# Side-chain swaps in an antibody Fv against an acyl carrier protein

The target is acyl carrier protein from Segatella: MEEKVIELIARVLNVPTTEIDMDTEIGEPDEWDSLHNVEIISQLEKEFNVKITSDMIMDLEDVSDIVSLIEDLTE

The starting Fv (heavy chain H:, light chain L:, target residues unprefixed, each chain numbered sequentially) is: VH: EVKLVESGGGLVQPGGSLSLSCAASGFTFDIWKMTWVRQPPGKALEWLALINLKKHGETTEYSASVKGRFTISRDNSQSILYLQMNALRAEDSATYYCTRVRFLTDVFGYWGQGTTLTVSS VL: DIQMTQSPASLSVSVGETVTITCRATKNINNRLAWYQQKQGRSPQLLVYAASKLEDGVPSRFSGSGSGTQFSLRINSLQSEDFGNYYCQHVDSLRSTFGGGTKLEIK

All structures and outcomes here are computed predictions, untested by experiment.

1. The first mutant is H:Trp32→Arg + H:Arg100→Gln + H:Phe103→Arg. H:Trp32 rests against Ser68 and Glu71, and H:Arg100 forms salt bridges with Glu71 and Glu75. H:Phe103 contacts Leu60, Asp65, Ser68 and Leu69 while its backbone hydrogen-bonds to Asp72. Predicted affinity decreases sharply, and no reliable binding arrangement emerges. Placing a charge among leucines and removing salt bridges could both hurt, but the effects cannot be separated.

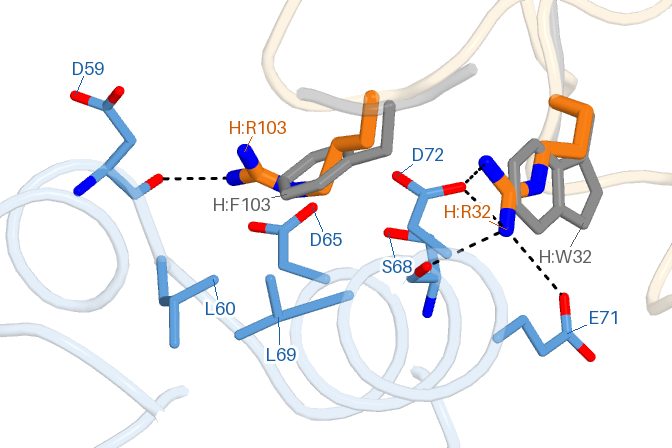
H:Phe103→Arg and H:Trp32→Arg near Leu60, Ser68, Leu69 and Glu71, with old side chains gray, new ones orange and target residues blue. Each close-up shows one of several predicted models, with close polar atoms joined by dashes; some don't hold up in repeat predictions, and the text doesn't count them.

2. H:Phe103→Trp alone enlarges the ring lying against Leu60 and Leu69. The swap is computed to be strongly unfavorable. The Fv can no longer be placed with confidence, suggesting that this patch lacks room for an indole.

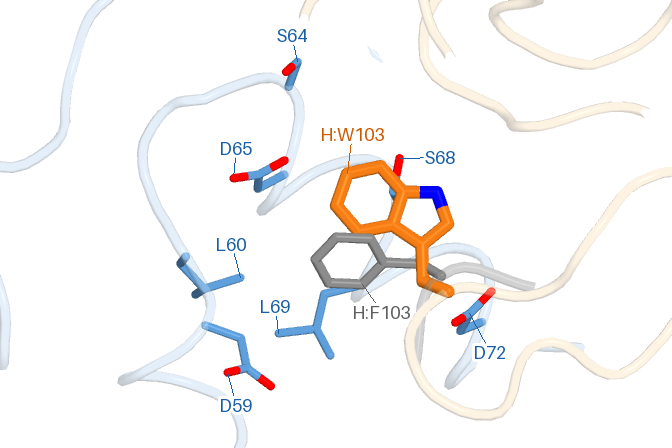
H:Phe103→Trp, overlaid on the parent pose near Leu60, Asp65 and Leu69.

3. H:Leu104→Arg replaces a residue that touches Met56 and Leu69 and hydrogen-bonds to Asp72 through its backbone. Predicted affinity decreases greatly, leaving no well-defined complex. Although the target is acidic overall, this spot probably needs a nonpolar partner.

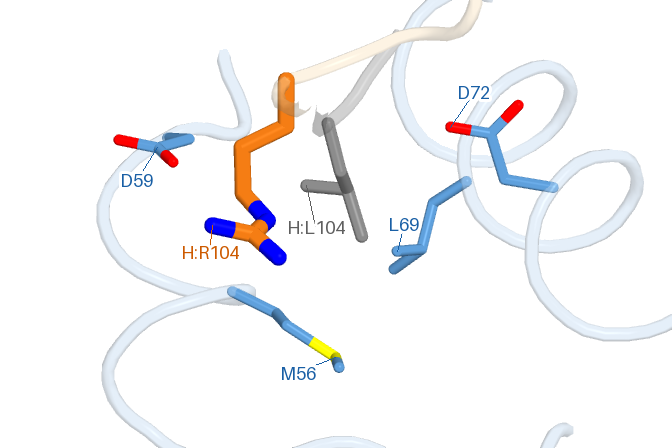
H:Leu104→Arg, overlaid on the parent pose near Met56, Asp59 and Leu69.

4. H:Trp32→His puts a smaller, more polar ring where the indole meets Ser68 and Glu71. Predicted affinity increases, and this mutant becomes the parent sequence. The histidine keeps the Ser68 contact and hydrogen-bonds to Glu71. H:Thr28 shifts its hydrogen bonding from Glu2 to Glu71, and H:Ile31 reaches Ser68. These gains apparently outweigh the loss of the H:Arg100 salt bridge to Glu71 and the H:Leu104 contact with Leu69.

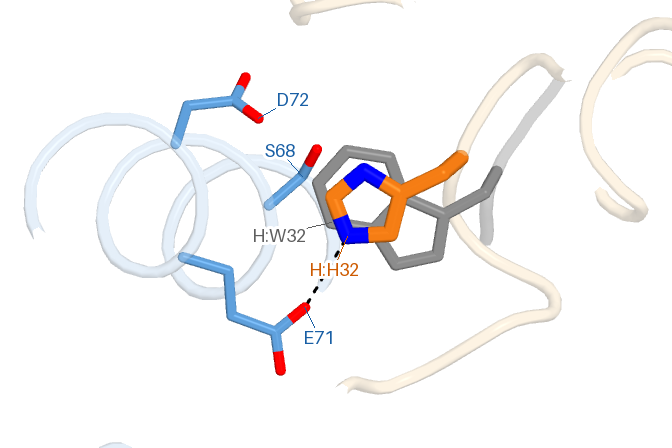
H:Trp32→His beside Ser68, Glu71 and Asp72.

5. H:Phe103→Ile exchanges the ring, now touching Leu60, Asp65 and Leu69, for a branched aliphatic group. This is computed to be strongly favorable and is carried forward. Isoleucine retains those contacts and the backbone bond to Asp72, and adds Ser68. Elsewhere, H:His32 gains a hydrogen bond to Ser68, H:Lys55 a salt bridge to Glu61, and H:Leu104 a contact with Leu60. The compact side chain may let all the heavy-chain loops seat better.

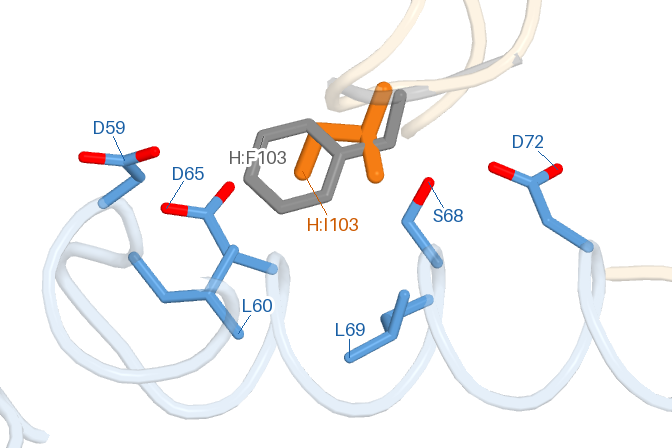
H:Phe103→Ile among Leu60, Asp65, Ser68 and Leu69.

6. H:Arg102→Asp reverses the charge of a residue that lies along Asp72 and pairs with Glu75. Predicted affinity decreases steeply. No dependable pose is found, plausibly because a carboxylate is repelled where arginine was attracted.

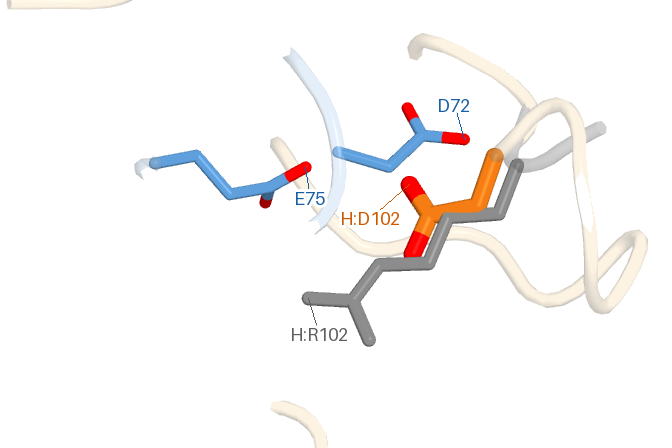
H:Arg102→Asp, overlaid on the parent pose near Asp72 and Glu75.

7. The next mutant is H:His56→Tyr + H:Glu58→Asp + H:Tyr110→Val. Neither H:His56 nor H:Glu58 contacts the target consistently, and H:Tyr110 only grazes Glu75. The combination is computed to be favorable, and all three swaps enter the parent sequence. H:Tyr56 hydrogen-bonds to Glu61, H:Val110 sits against Glu75, and H:Asp58 has no lasting partner. H:Ile31 gains a backbone hydrogen bond to Ser68, although L:Glu55 comes near the like-charged Glu75. The added contacts may explain the gain, but no single swap can be credited.

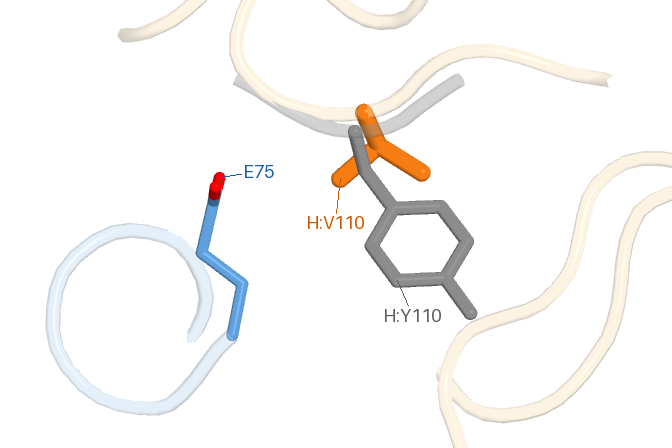
H:Tyr110→Val beside Glu75.

8. H:His32→Tyr replaces the imidazole that hydrogen-bonds to Ser68 and Glu71. Predicted affinity decreases markedly, and the binding mode becomes uncertain. Size alone is an unlikely cause, since the larger tryptophan was accommodated in the starting Fv. Tyrosine may instead hold its polar group in an unsuitable place.

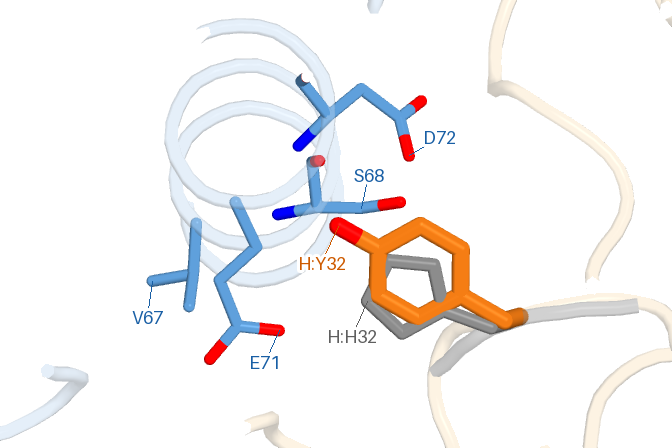
H:His32→Tyr, overlaid on the parent pose near Ser68 and Glu71.

9. H:His32→Leu + H:Lys55→Arg + H:Gly109→Ala alters each heavy-chain binding loop. The histidine bonds to Ser68 and Glu71, the lysine pairs with Glu61, Asp62 and Asp65, and the glycine brushes Glu75. The mutant is computed to be highly unfavorable and has no trustworthy pose. Leucine cannot supply the histidine's side-chain hydrogen bonds, a likely cost, though the other swaps may contribute.

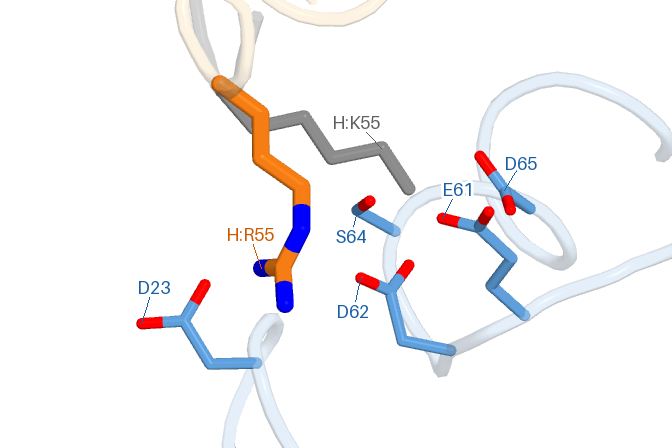
H:Lys55→Arg, overlaid on the parent pose near Glu61, Asp62 and Asp65.

10. H:Ile103→Val trims one carbon from the side chain touching Leu60, Asp65, Ser68 and Leu69. Predicted affinity is essentially unchanged, and the parent sequence keeps isoleucine. Valine retains only the Leu69 contact and the backbone bond to Asp72. A compact, β-branched shape may therefore matter more than the extra packing.

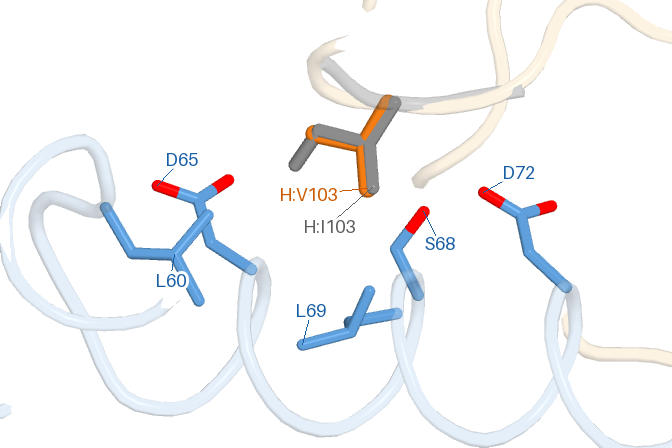
H:Ile103→Val among Leu60, Asp65, Ser68 and Leu69.

11. H:Arg102→Tyr substitutes a neutral aromatic group for the cation that meets Asp72 and Glu75. A large decrease in predicted affinity follows, with no settled placement of the Fv. Whatever packing a ring can offer seems not to compensate for the salt bridge.

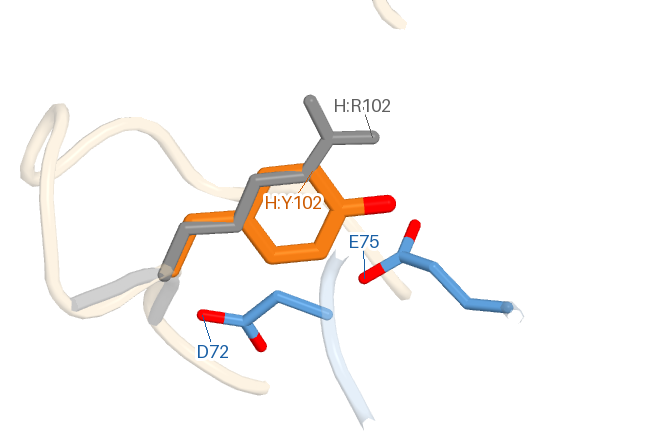
H:Arg102→Tyr, overlaid on the parent pose near Asp72 and Glu75.

12. In H:Phe27→Leu + H:His32→Asn + H:Leu53→Asn, the outgoing phenylalanine skims Glu71, the histidine bonds to Ser68 and Glu71, and H:Leu53 has no persistent target contact. Together the swaps are computed to be strongly unfavorable. H:Leu27 still skims Glu71, while H:Asn32 scarcely reaches Ser68 and Glu71. H:Ile31 loses its backbone bond to Ser68, though H:Arg100 gains packing against Glu75. Weakened hydrogen bonding around H:Asn32 is a plausible cause, but this mutant does not isolate it.

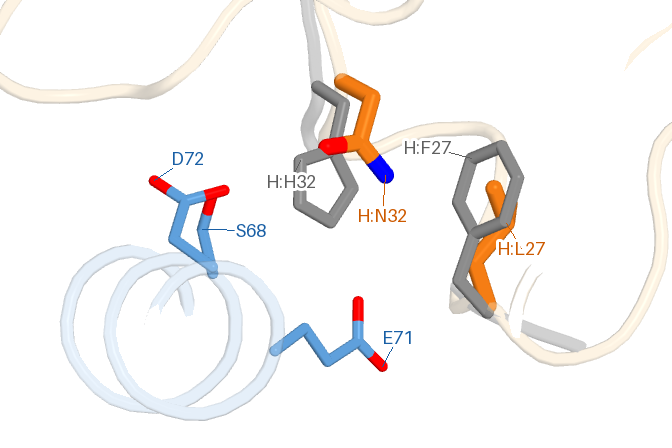
H:His32→Asn and H:Phe27→Leu near Ser68, Glu71 and Asp72.

13. H:Lys55→Ser + H:Ile103→Leu + H:Val110→Ile changes the lysine bridging Glu61, Asp62 and Asp65, the isoleucine against Leu60 and Leu69, and the valine against Glu75. Predicted affinity decreases greatly, and the complex is poorly defined. The lost charge may be enough to explain this, so the two conservative swaps cannot be judged individually.

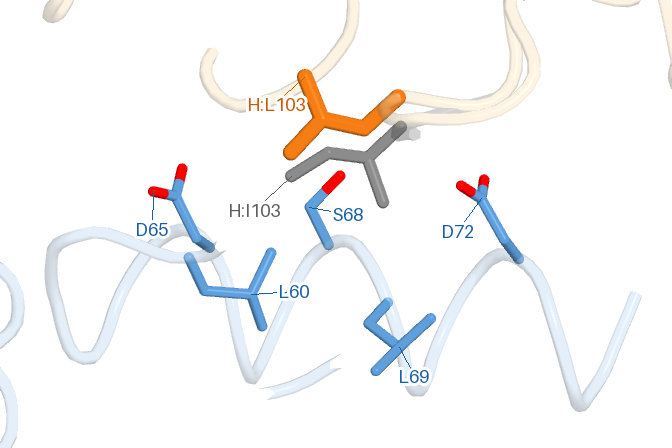
H:Ile103→Leu, overlaid on the parent pose near Leu60, Ser68 and Leu69.

14. H:Thr28→Ile replaces a residue that hydrogen-bonds to Glu71 through both side chain and backbone. The swap is computed to be roughly neutral and is not retained. Isoleucine preserves the backbone bond and leans on Glu2 and Glu71, so new packing perhaps offsets the missing hydroxyl.

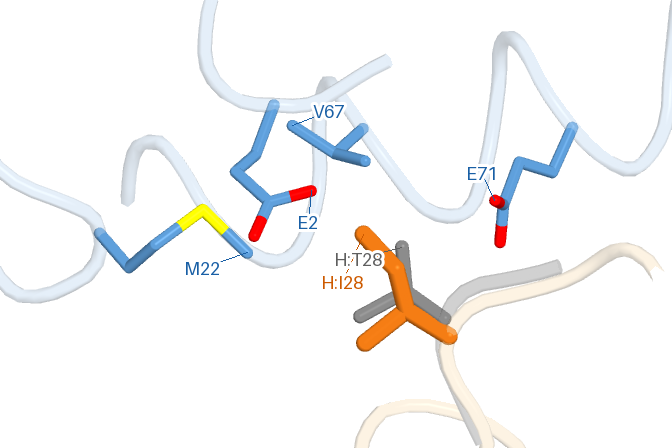
H:Thr28→Ile near Glu2, Met22, Val67 and Glu71.

15. H:Arg102→Asn puts a short amide in place of the side chain spanning Asp72 and Glu75. Predicted affinity decreases sharply, and no convincing pose remains. Acidic, aromatic and neutral polar replacements fare alike, which points to a need for arginine's positive charge, its reach, or both.

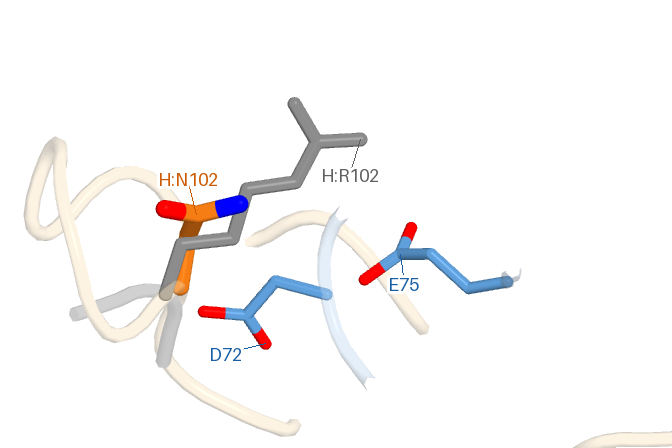
H:Arg102→Asn, overlaid on the parent pose near Asp72 and Glu75.

16. H:Lys55→Asn changes only the residue paired with Glu61, Asp62 and Asp65. It is computed to be very unfavorable, with the Fv's position left unresolved. These clustered carboxylates probably require a countercharge, which an amide cannot provide.

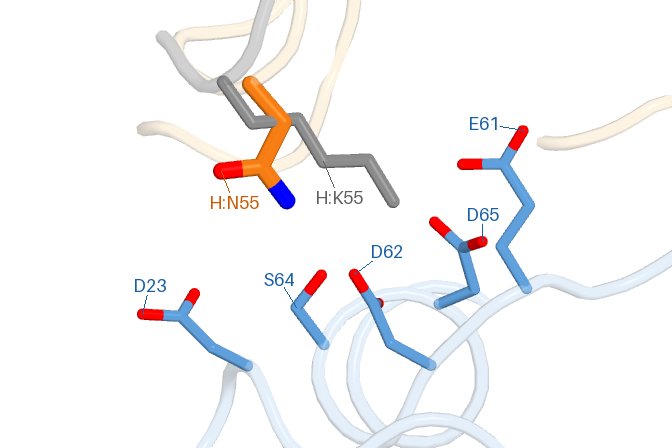
H:Lys55→Asn, overlaid on the parent pose near Glu61, Asp62 and Asp65.

17. Another mutant combines H:Arg100→Lys + H:Ile103→Tyr + H:Gly109→Asn. In the parent sequence, H:Arg100 hydrogen-bonds to the Glu71 backbone and pairs with Asp72 and Glu75. H:Ile103 covers the Leu60 and Leu69 patch, and H:Gly109 lightly contacts Glu75. Predicted affinity decreases steeply, and no reliable contacts can be assigned. Tyrosine may crowd the patch, as tryptophan appears to, but the other swaps could also be responsible.

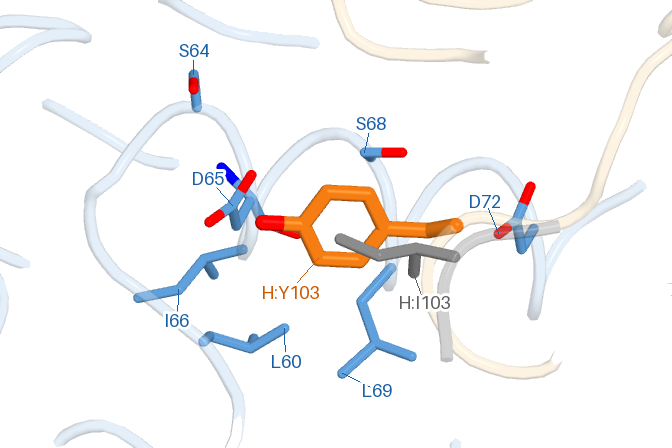
H:Ile103→Tyr, overlaid on the parent pose near Leu60, Asp65 and Leu69.

18. H:Lys55→Arg, now alone, presents a different cation to the lysine's partners, Glu61, Asp62 and Asp65. The swap is computed to be unfavorable, though less so than asparagine, and lysine stays. Arginine makes the same salt bridges, but H:Ile31 loses its backbone bond to Ser68. The local contacts do not explain the decrease, although the bulkier group might shift the neighboring loop.

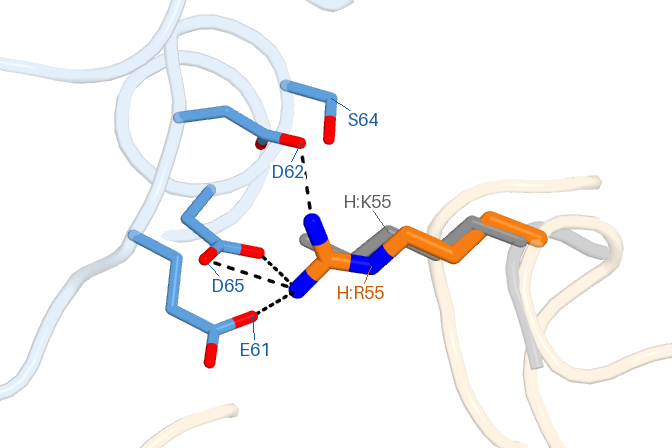
H:Lys55→Arg beside Glu61, Asp62, Ser64 and Asp65.

The best design overall carries H:Trp32→His + H:His56→Tyr + H:Glu58→Asp + H:Phe103→Ile + H:Tyr110→Val. Its interface is modelled with confidence, and its predicted affinity is far higher than that of the starting Fv.

Its sequence is: VH: EVKLVESGGGLVQPGGSLSLSCAASGFTFDIHKMTWVRQPPGKALEWLALINLKKYGDTTEYSASVKGRFTISRDNSQSILYLQMNALRAEDSATYYCTRVRILTDVFGVWGQGTTLTVSS VL: DIQMTQSPASLSVSVGETVTITCRATKNINNRLAWYQQKQGRSPQLLVYAASKLEDGVPSRFSGSGSGTQFSLRINSLQSEDFGNYYCQHVDSLRSTFGGGTKLEIK

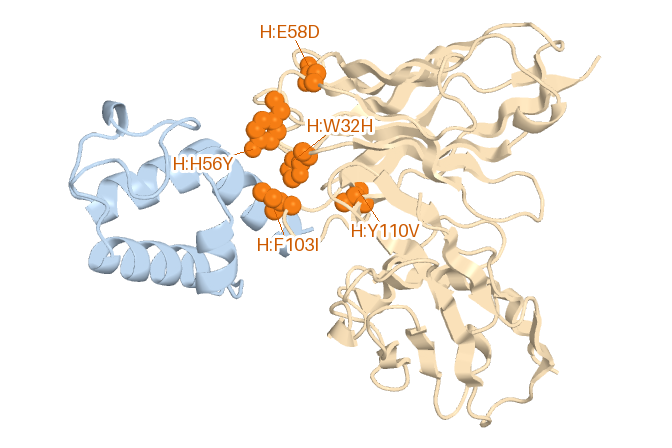
The whole final complex, with the target pale blue, the binder pale orange and side chains that differ from the start as orange spheres.

Against this target, the predictions favor a compact hydrophobic center flanked by positive charges. At the center, H:Ile103 meets Leu60 and Leu69, with valine serving about as well, and nonpolar H:Leu104 covers Met56, Asp59 and Leu60. On one flank, H:Lys55 pairs with Glu61, Asp62 and Asp65 and is preferred to arginine. On the other, H:Arg102 and H:Arg100 engage Asp72 and Glu75, although only H:Arg102 is tested alone.

The predictions also favor H:His32, whose small polar ring hydrogen-bonds to Ser68 and Glu71 while neighboring H:Ile31 lies against Met22, Val67 and Ser68. H:Tyr56, H:Asp58 and H:Val110 are supported only as a set, and H:Thr28 tolerates isoleucine. The swaps to avoid, by these calculations, are those that put an aromatic ring in place of H:Ile103, arginine in place of H:Leu104 or tyrosine in place of H:His32, and those that remove the positive charge of H:Lys55 or H:Arg102.